User: A protein surface mixes greasy side chains, charges and exposed backbone, and a binder must compensate for every polar group it strips of water. My target is a Uma2 family endonuclease from Chromatiaceae.

Target: MYAQPEALPRMTADEYLAFEREQPIRHELVDGYLYAMTGASDRHEEIALNLASALRVHLKGSPCRVYKGDLKIRVANEFYYPDIFVRDSEQRGDADFKTDPIMIAEVLSPGTQRHDRGDKRLADSQLPTLRDSLLIAQGRMLVEIYTPGDFQHCRRLEQPDDLLCLDAIGFSMSLADLYEKGHKDITASRPRIPPHCVPRARTPRRSDGLAGPRHGICQHSRDP

Starting minibinder: MLLERIKELFREIMYLFFRDKSEDPEEFEEVIEELRRLLREVGLSGEDREEVEELVDEIRELRYDDNHQAAQIAWFKKQEILAIVERALQ

Co-folded model of the target and the binder:
């Protein structure tokens, strides 16, 4: 190519919403450009269902709403479809998109070009309600939890007994339960109720005078 | 009437951009030909007619392009066509 063509025009938010309403598949809008979403693997769906089911049971009766799959979040003039997100609101909000998640989770697809650890982190920093952002690997047991305002540091969970704890909603589950490979039926070897973030116990010997406190323990009480 | 039928064909065209190219090549070409037929009914001036015909050809070529952004490019070309048609039908 001898000349560099004019850059592809960016879509505005209104143009995207009109376009996306008519499409047979979903697209995210990042920096004015469309990115088509690919289909999910069996493993992606199993992990997402395990998390969404646990969240729904935990949040039953609360004002929080759990969303899986088909609703977008708007961040300024960008639009994303998180695999799972939670809102702390009794109102449904706008039918086409939400702006107020308290938690977002993504199950990472192999070969995802857009992503994810860079672009998504910047978008997440612009959501004023967001308290936890999760990246969940599907090819191995790994969950990264980011808190807005401290995206240089994430908690990494890599062992079956590690607890995924979301303090803003008092939720916990083990990675073993998150990655359960059998059928998603509730009657598997664990009750349908994963271990909630109940501070059991570990007393802290923590404070011990030692050097760094630990981090594998869920702090999770969400009283009062 | 005519404008709404043209818009319906564009919706179908944009939908087909995301289908596997090998699954139904005749369907896309049939929709393009119907679009051309409806655009001729608009009665565009020579310059506008030539421009619209070129934009339709470009949209058709984009369907077979390996460009990851072909659908977004086609969408903007559709908007150009609709602007011309809407002016002509006022």
């Amino acid at each position: 190519m001898y000349a560099q063509p004019e850059a592809l025009p960016r879509m505005t938010a209104d143009e995207y919403l009109a376009f996306e309403r008519e499409q047979p598949i979903r697209h995210e809008l990042v920096d004015g450009y469309l990115y088509a979403m690919t289909g999910a693997s069996d493993r992606h769906e199993e992990i997402a269902l395990n998390l969404a089911s646990a969240l729904r049971v935990h949040l039953k009766g609360s004002p929080c709403r759990v969303y899986k799959g088909d609703l977008k979040i708007r961040v300024a003039n960008e639009f994303y479809y998180p695999d799972i997100f939670v809102r702390d609101s009794e109102q449904r909000g706008d039918a086409d998109f939400k702006t107020d998640p308290i938690m977002i989770a993504e199950v990472l697809s192999p070969g995802t070009q857009r992503h994810d650890r860079g672009d998504k982190r910047l978008a997440d920093s612009q959501l004023p309600t967001l308290r936890d952002s999760l990246l969940i690997a599907q090819g191995r047991m790994l969950v990264e939890i980011y808190t807005p305002g401290d995206f240089q540091h994430c908690r990494r969970l890599e062992q079956p007994d590690d607890l995924l704890c979301l303090d803003a909603i008092g939720f916990s589950m083990s990675l073993a339960d998150l990655y359960e490979k059998g059928h998603k039926d509730i009657t598997a070897s664990r009750p349908r109720i994963p271990p909630h973030c109940v501070p059991r116990a570990r007393t802290p010997r923590r404070s011990d005078g030692l050097a760094g406190p630990r981090h594998g323990i869920c702090q999770h009480s969400r009283d009062p | 009437m005519l404008l709404e039928r043209i818009k319906e064909l564009f919706r179908e065209i944009m939908y087909l951009f995301f289908r596997d190219k090998s699954e139904d090549p005749e369907e896309f070409e049939e929709v393009i030909e119907e679009l051309r037929r409806l655009l001729r009914e608009v009665g565009l001036s020579g310059e506008d007619r030539e421009e619209v015909e070129e934009l339709v050809d470009e949209i058709r070529e984009l369907r077979y392009d390996d460009n990851h952004q072909a659908a977004q490019i086609a969408w903007f070309k559709k908007q150009e066509i609709l602007a011309i048609v809407e002016r002509a039908l006022q």

Reply: Every structure and binding effect discussed here is computed, not measured. Each design is compared with the parent sequence, meaning the best so far. Residues are the binder's unless I assign them to the target.

User: Would I73→Y with F76→L, in helix 4, count as affinity-maturing?

Reply: The starting binder has no reliable placement on the target, so its contacts are unknown. No, predicted affinity erodes. This design is also unplaced, and neither replacement can be singled out.

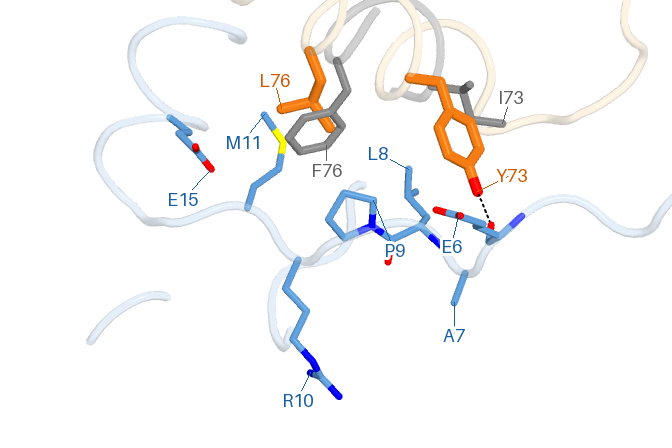
I73→Y and F76→L near target L8, P9 and M11, with old side chains gray, new ones orange and target residues blue. Dashes in these pictures mark polar contacts in a single prediction; the text counts only contacts that most of the models share.

User: Does binding rise after R19→E?

Reply: R19, in a loop, has no known partner. No, predicted binding stays about flat, and reversing the charge leaves the placement unresolved.

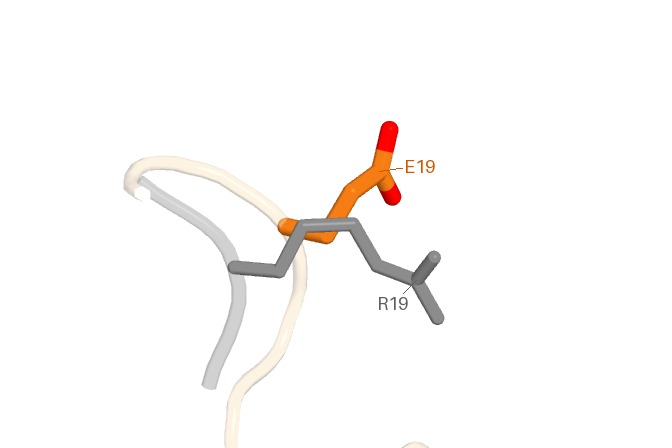
R19→E, with no target residue near enough to draw.

User: What would you expect from R11→Y with F76→I?

Reply: These sit in helices 1 and 4, with unknown contacts. Expect weaker binding, likely. No dependable interface emerges to explain why.

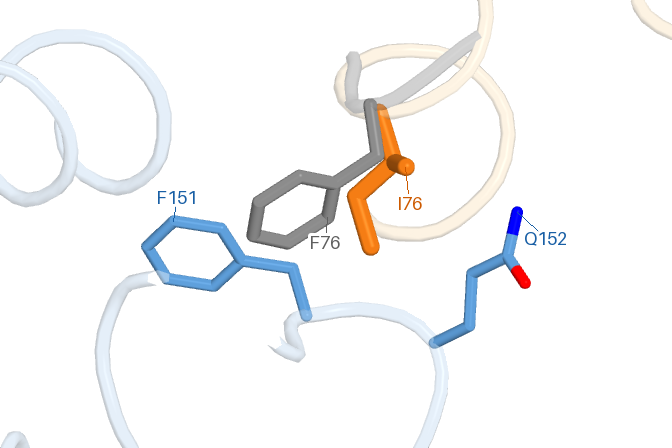
F76→I near target F151 and Q152, with the old binder laid onto the new pose.

User: Suppose Q72→I were introduced. What would happen?

Reply: Q72, in helix 4, has no assignable contacts. Binding is predicted to weaken. The replacement removes a hydrogen-bonding amide, though the uncertain structure cannot confirm that as the cause.

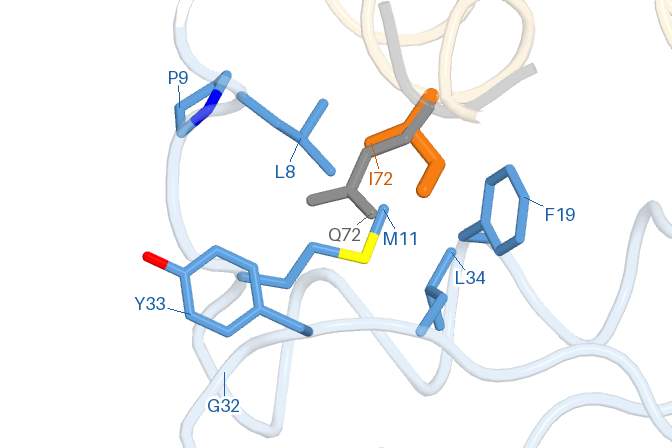
Q72→I near target L8, M11, Y33 and L34.

User: Would I regret ordering Q69→N with Q72→R?

Reply: Like Q72, loop residue Q69 has no established partner. Probably; predicted binding gets worse. The placement stays ambiguous, and the effects of the shorter amide and the added charge cannot be separated.

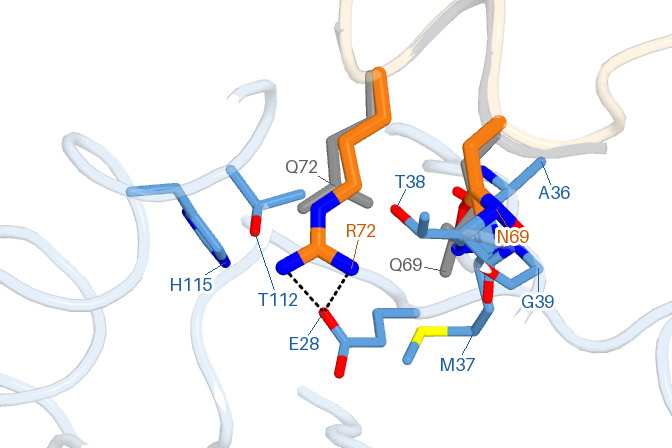
Q69→N and Q72→R near target E28, M37 and H115, with the old binder laid onto the new pose.

User: Would F76→A mature affinity?

Reply: What F76 touches is unresolved. No, modelled affinity declines. Losing the ring may remove useful nonpolar surface, but there is no trustworthy structure to check.

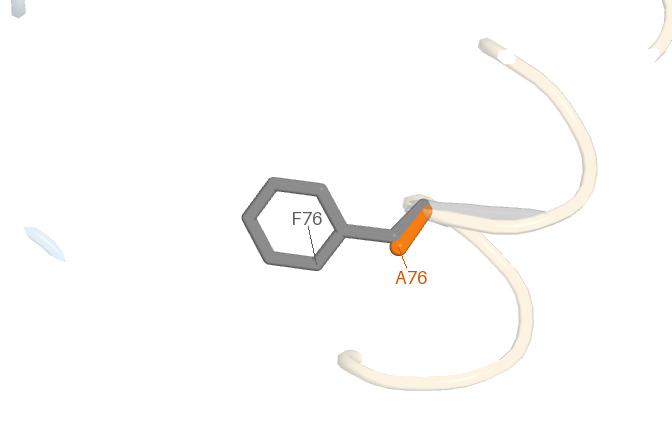
F76→A, with the old binder laid onto the new pose and no target residue close enough to draw.

User: Does binding rise after F18→Y with Q72→E?

Reply: F18 lies in helix 1, and neither residue's contacts are known. No, predicted binding falls. The design adds a hydroxyl and a negative charge, and nothing shows which matters.

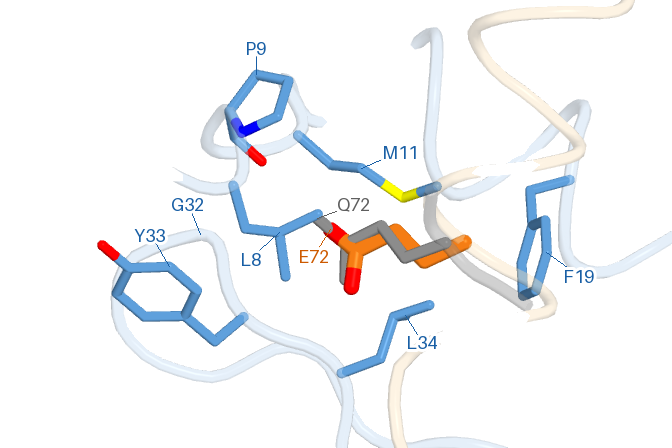
Q72→E near target P9, G32 and L34.

User: What should I expect from I73→D?

Reply: I73 has no defined partner in the parent sequence. Expect weaker binding, probably. Aspartate is costly to bury and poor at forming helices, though either explanation is a guess without a settled interface.

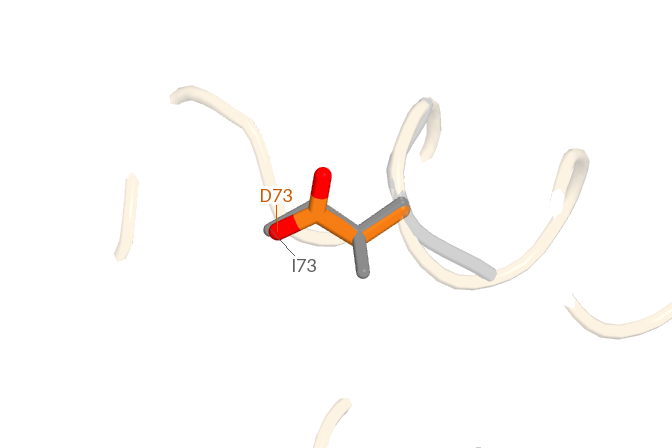
I73→D, with the old binder laid onto the new pose and no target residue within drawing range.

User: Suppose Y15→F were introduced.

Reply: Y15 is in helix 1, its contacts undetermined. The prediction is for little change. The new phenylalanine rests against target P24, but removing the hydroxyl brings no clear gain, so the starting binder remains the parent sequence.

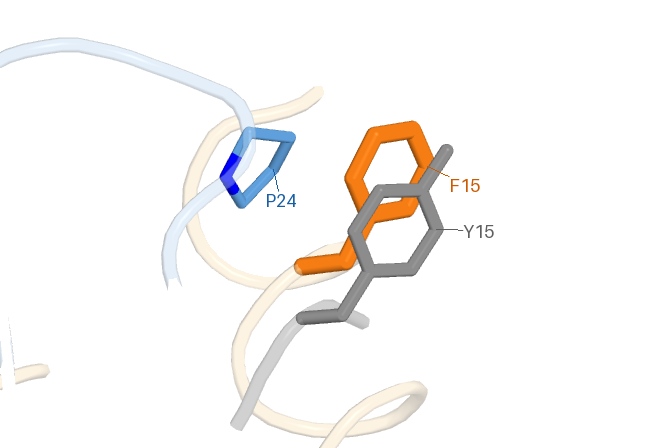
Y15→F beside target P24.

User: Is F18→A something I'd regret ordering?

Reply: F18 has no contacts I can vouch for. No, predicted binding improves greatly, and this design becomes the parent sequence. The binder now has a well-defined placement, with A18 nestled against target P24 and I25. The likely reason is that the phenyl ring is too bulky here, while a methyl group lets helix 1 approach that target loop.

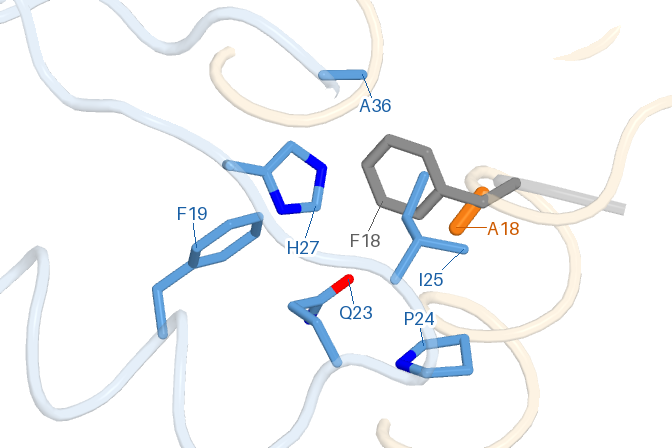
F18→A near target Q23, P24 and I25.

User: Would I73→E be affinity-maturing?

Reply: In the new parent sequence, I73 lies against target L8. No, predicted affinity erodes. Glutamate still reaches that leucine, but a carboxylate is presumably a poorer partner for it than a hydrocarbon.

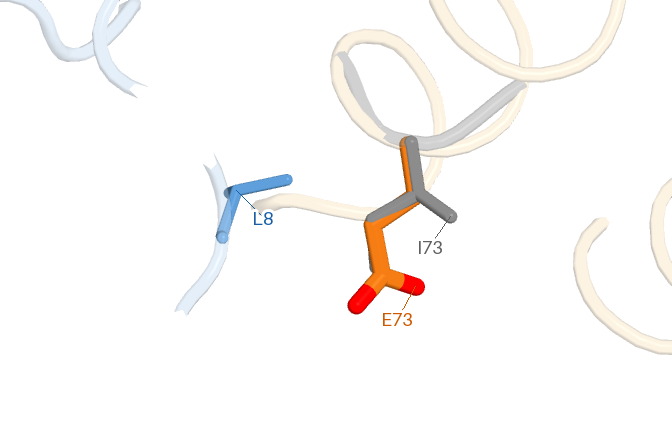
I73→E beside target L8.

User: Does binding rise after W75→I?

Reply: W75, in helix 4, spans target M11, E15 and F19. No, computed binding falls sharply, and the binder loses its defined placement. Isoleucine is also hydrophobic, but probably too small to cover the patch under the broad indole ring.

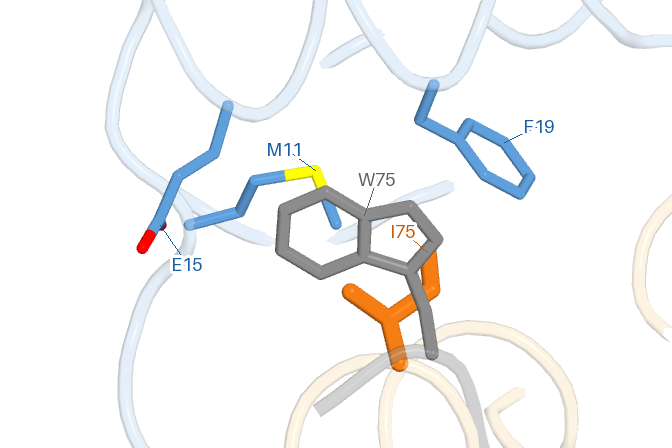
W75→I near target M11, E15 and F19.

User: What would you expect from Q69→H?

Reply: Q69 touches target L8. Expect roughly unchanged binding. Histidine touches the same leucine, apparently doing the same job, and the parent sequence stays as it is.

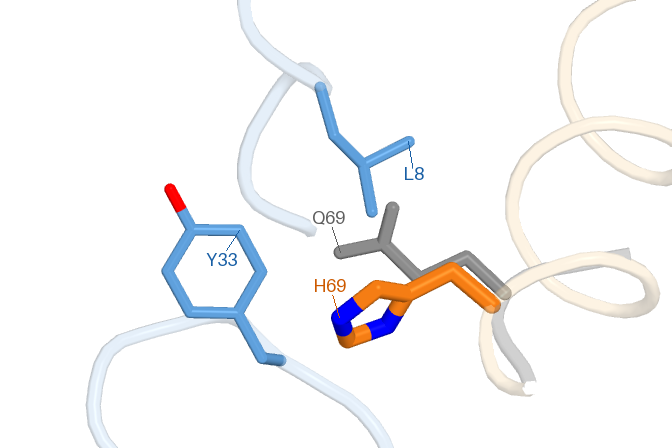
Q69→H near target L8 and Y33.

User: Suppose A71→F and I73→L were introduced together.

Reply: Both are in helix 4, where A71 only grazes target F19 and I73 meets target L8. Binding is predicted to weaken greatly, and the placement becomes uncertain. The new ring may crowd the interface, or leucine may fit differently from isoleucine; this pair cannot tell us which.

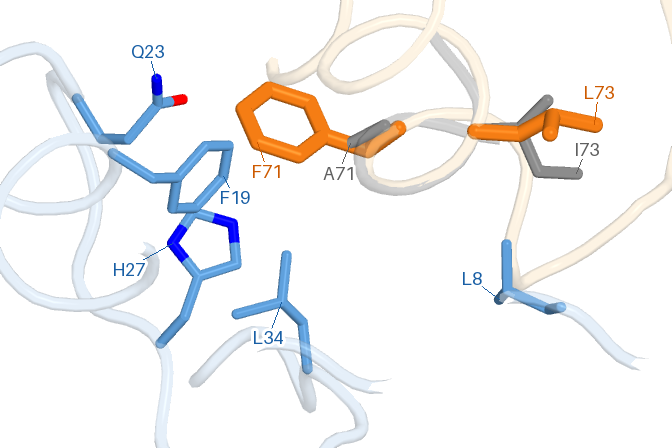
A71→F and I73→L near target L8, F19 and L34, with the variant laid onto the earlier design's pose.

User: Would I regret ordering Q72→R alone?

Reply: Q72 sits among target L8, M11, Y33 and L34, and hydrogen-bonds to the target backbone at P9, G32 and L34. Probably; predicted binding gets far worse, with no reliable placement left. Glutamine's amide both donates and accepts hydrogen bonds. Arginine's side chain is longer and only donates, so it likely cannot satisfy the same backbone groups.

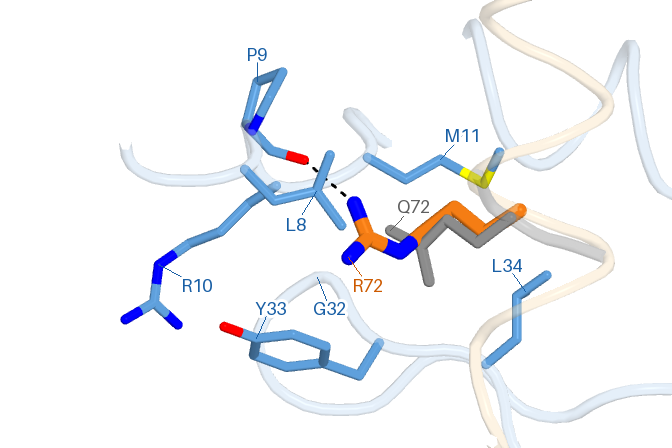
Q72→R near target P9, M11, G32 and L34.

User: Would A18→K mature affinity?

Reply: A18 contacts target P24 and I25. No, modelled affinity drops. Lysine keeps both neighbors, so the contacts alone do not explain it. Taken with the phenylalanine result, it suggests that this spot prefers a small side chain.

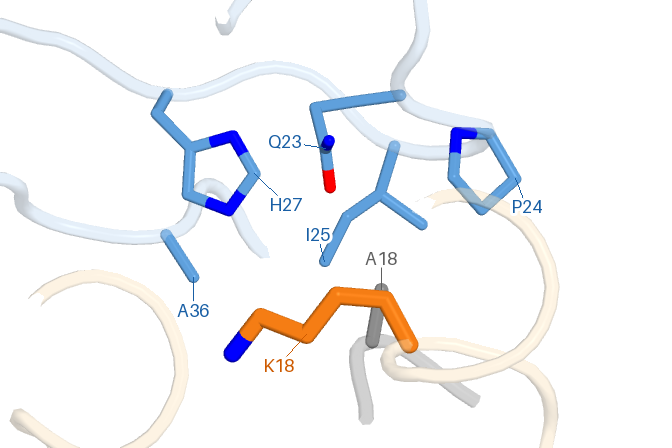
A18→K near target P24, I25 and H27.

User: Does binding rise after Y15→H?

Reply: Y15 leans on target P24. Yes, predicted binding rises, and H15 joins A18 in the parent sequence. Histidine keeps the proline contact and adds a hydrogen bond to the backbone of target E22. That bond plausibly explains the gain, since neither tyrosine nor phenylalanine makes it.

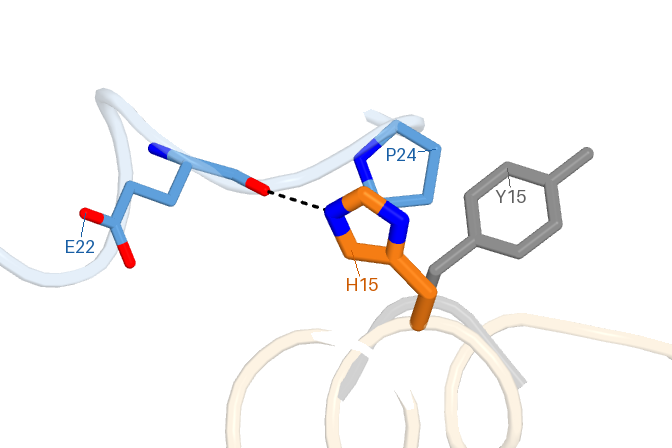
Y15→H near target E22 and P24.

User: What would you expect from Q69→H with A71→I?

Reply: Q69 touches target L8, while A71 has no consistent contact. Expect stronger binding, probably; both replacements are carried forward. H69 stays against target L8, and I71 now reaches target F19. Because Q69→H alone changes little in the earlier parent sequence, the added nonpolar contact is the likelier cause, although A71→I is never tried by itself.

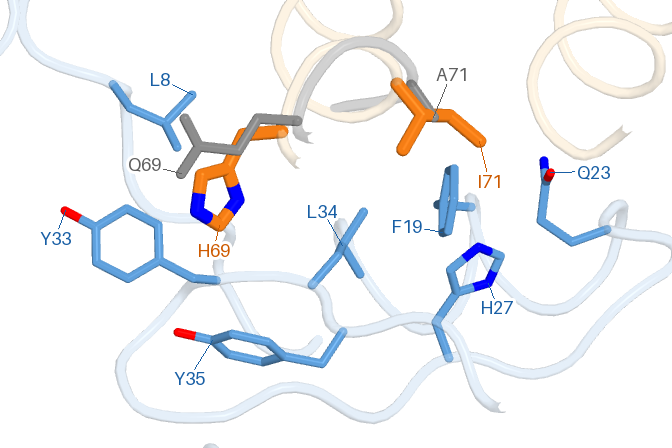
Q69→H and A71→I near target L8, F19 and Y33.

User: Which design is best overall?

Reply: The one carrying Y15→H, F18→A, Q69→H and A71→I: MLLERIKELFREIMHLFARDKSEDPEEFEEVIEELRRLLREVGLSGEDREEVEELVDEIRELRYDDNHHAIQIAWFKKQEILAIVERALQ

It is predicted to bind far better than the starting binder, through a confidently modelled interface.

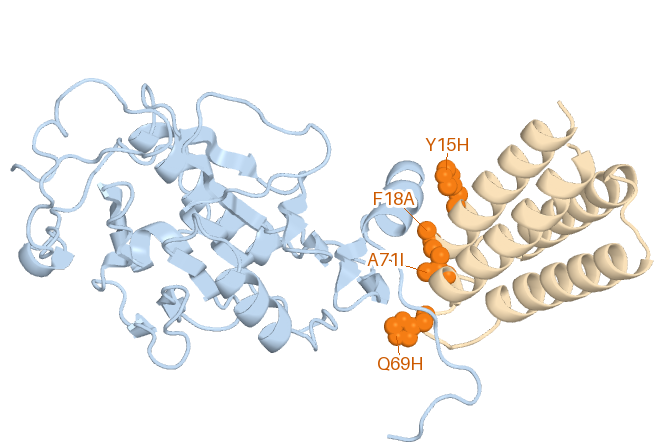
The final complex, with the target pale blue, the binder pale orange and side chains that differ from the start as orange spheres.

User: So what does this target want from a binder?

Reply: The predictions favor an interface built on helices 1 and 4. In helix 4, they favor glutamine at 72 to pair with exposed target backbone, and tryptophan at 75 to cover target M11, E15 and F19. Nonpolar side chains surround these: I71 against target F19, I73 against target L8, and F76 along target P9, R10, M11 and E15. Loop position 69 accepts glutamine or histidine.

In helix 1, they favor a small residue at 18 against target P24 and I25, and histidine at 15 to combine ring packing with a backbone hydrogen bond. R11 forms a salt bridge with target E22, though no design isolates its value.

They disfavor bulk at 18, negative charge at 73, smaller side chains at 75 or 76, and isoleucine or arginine at 72. Phenylalanine at 71 is suspect too, though it is only tried alongside another replacement.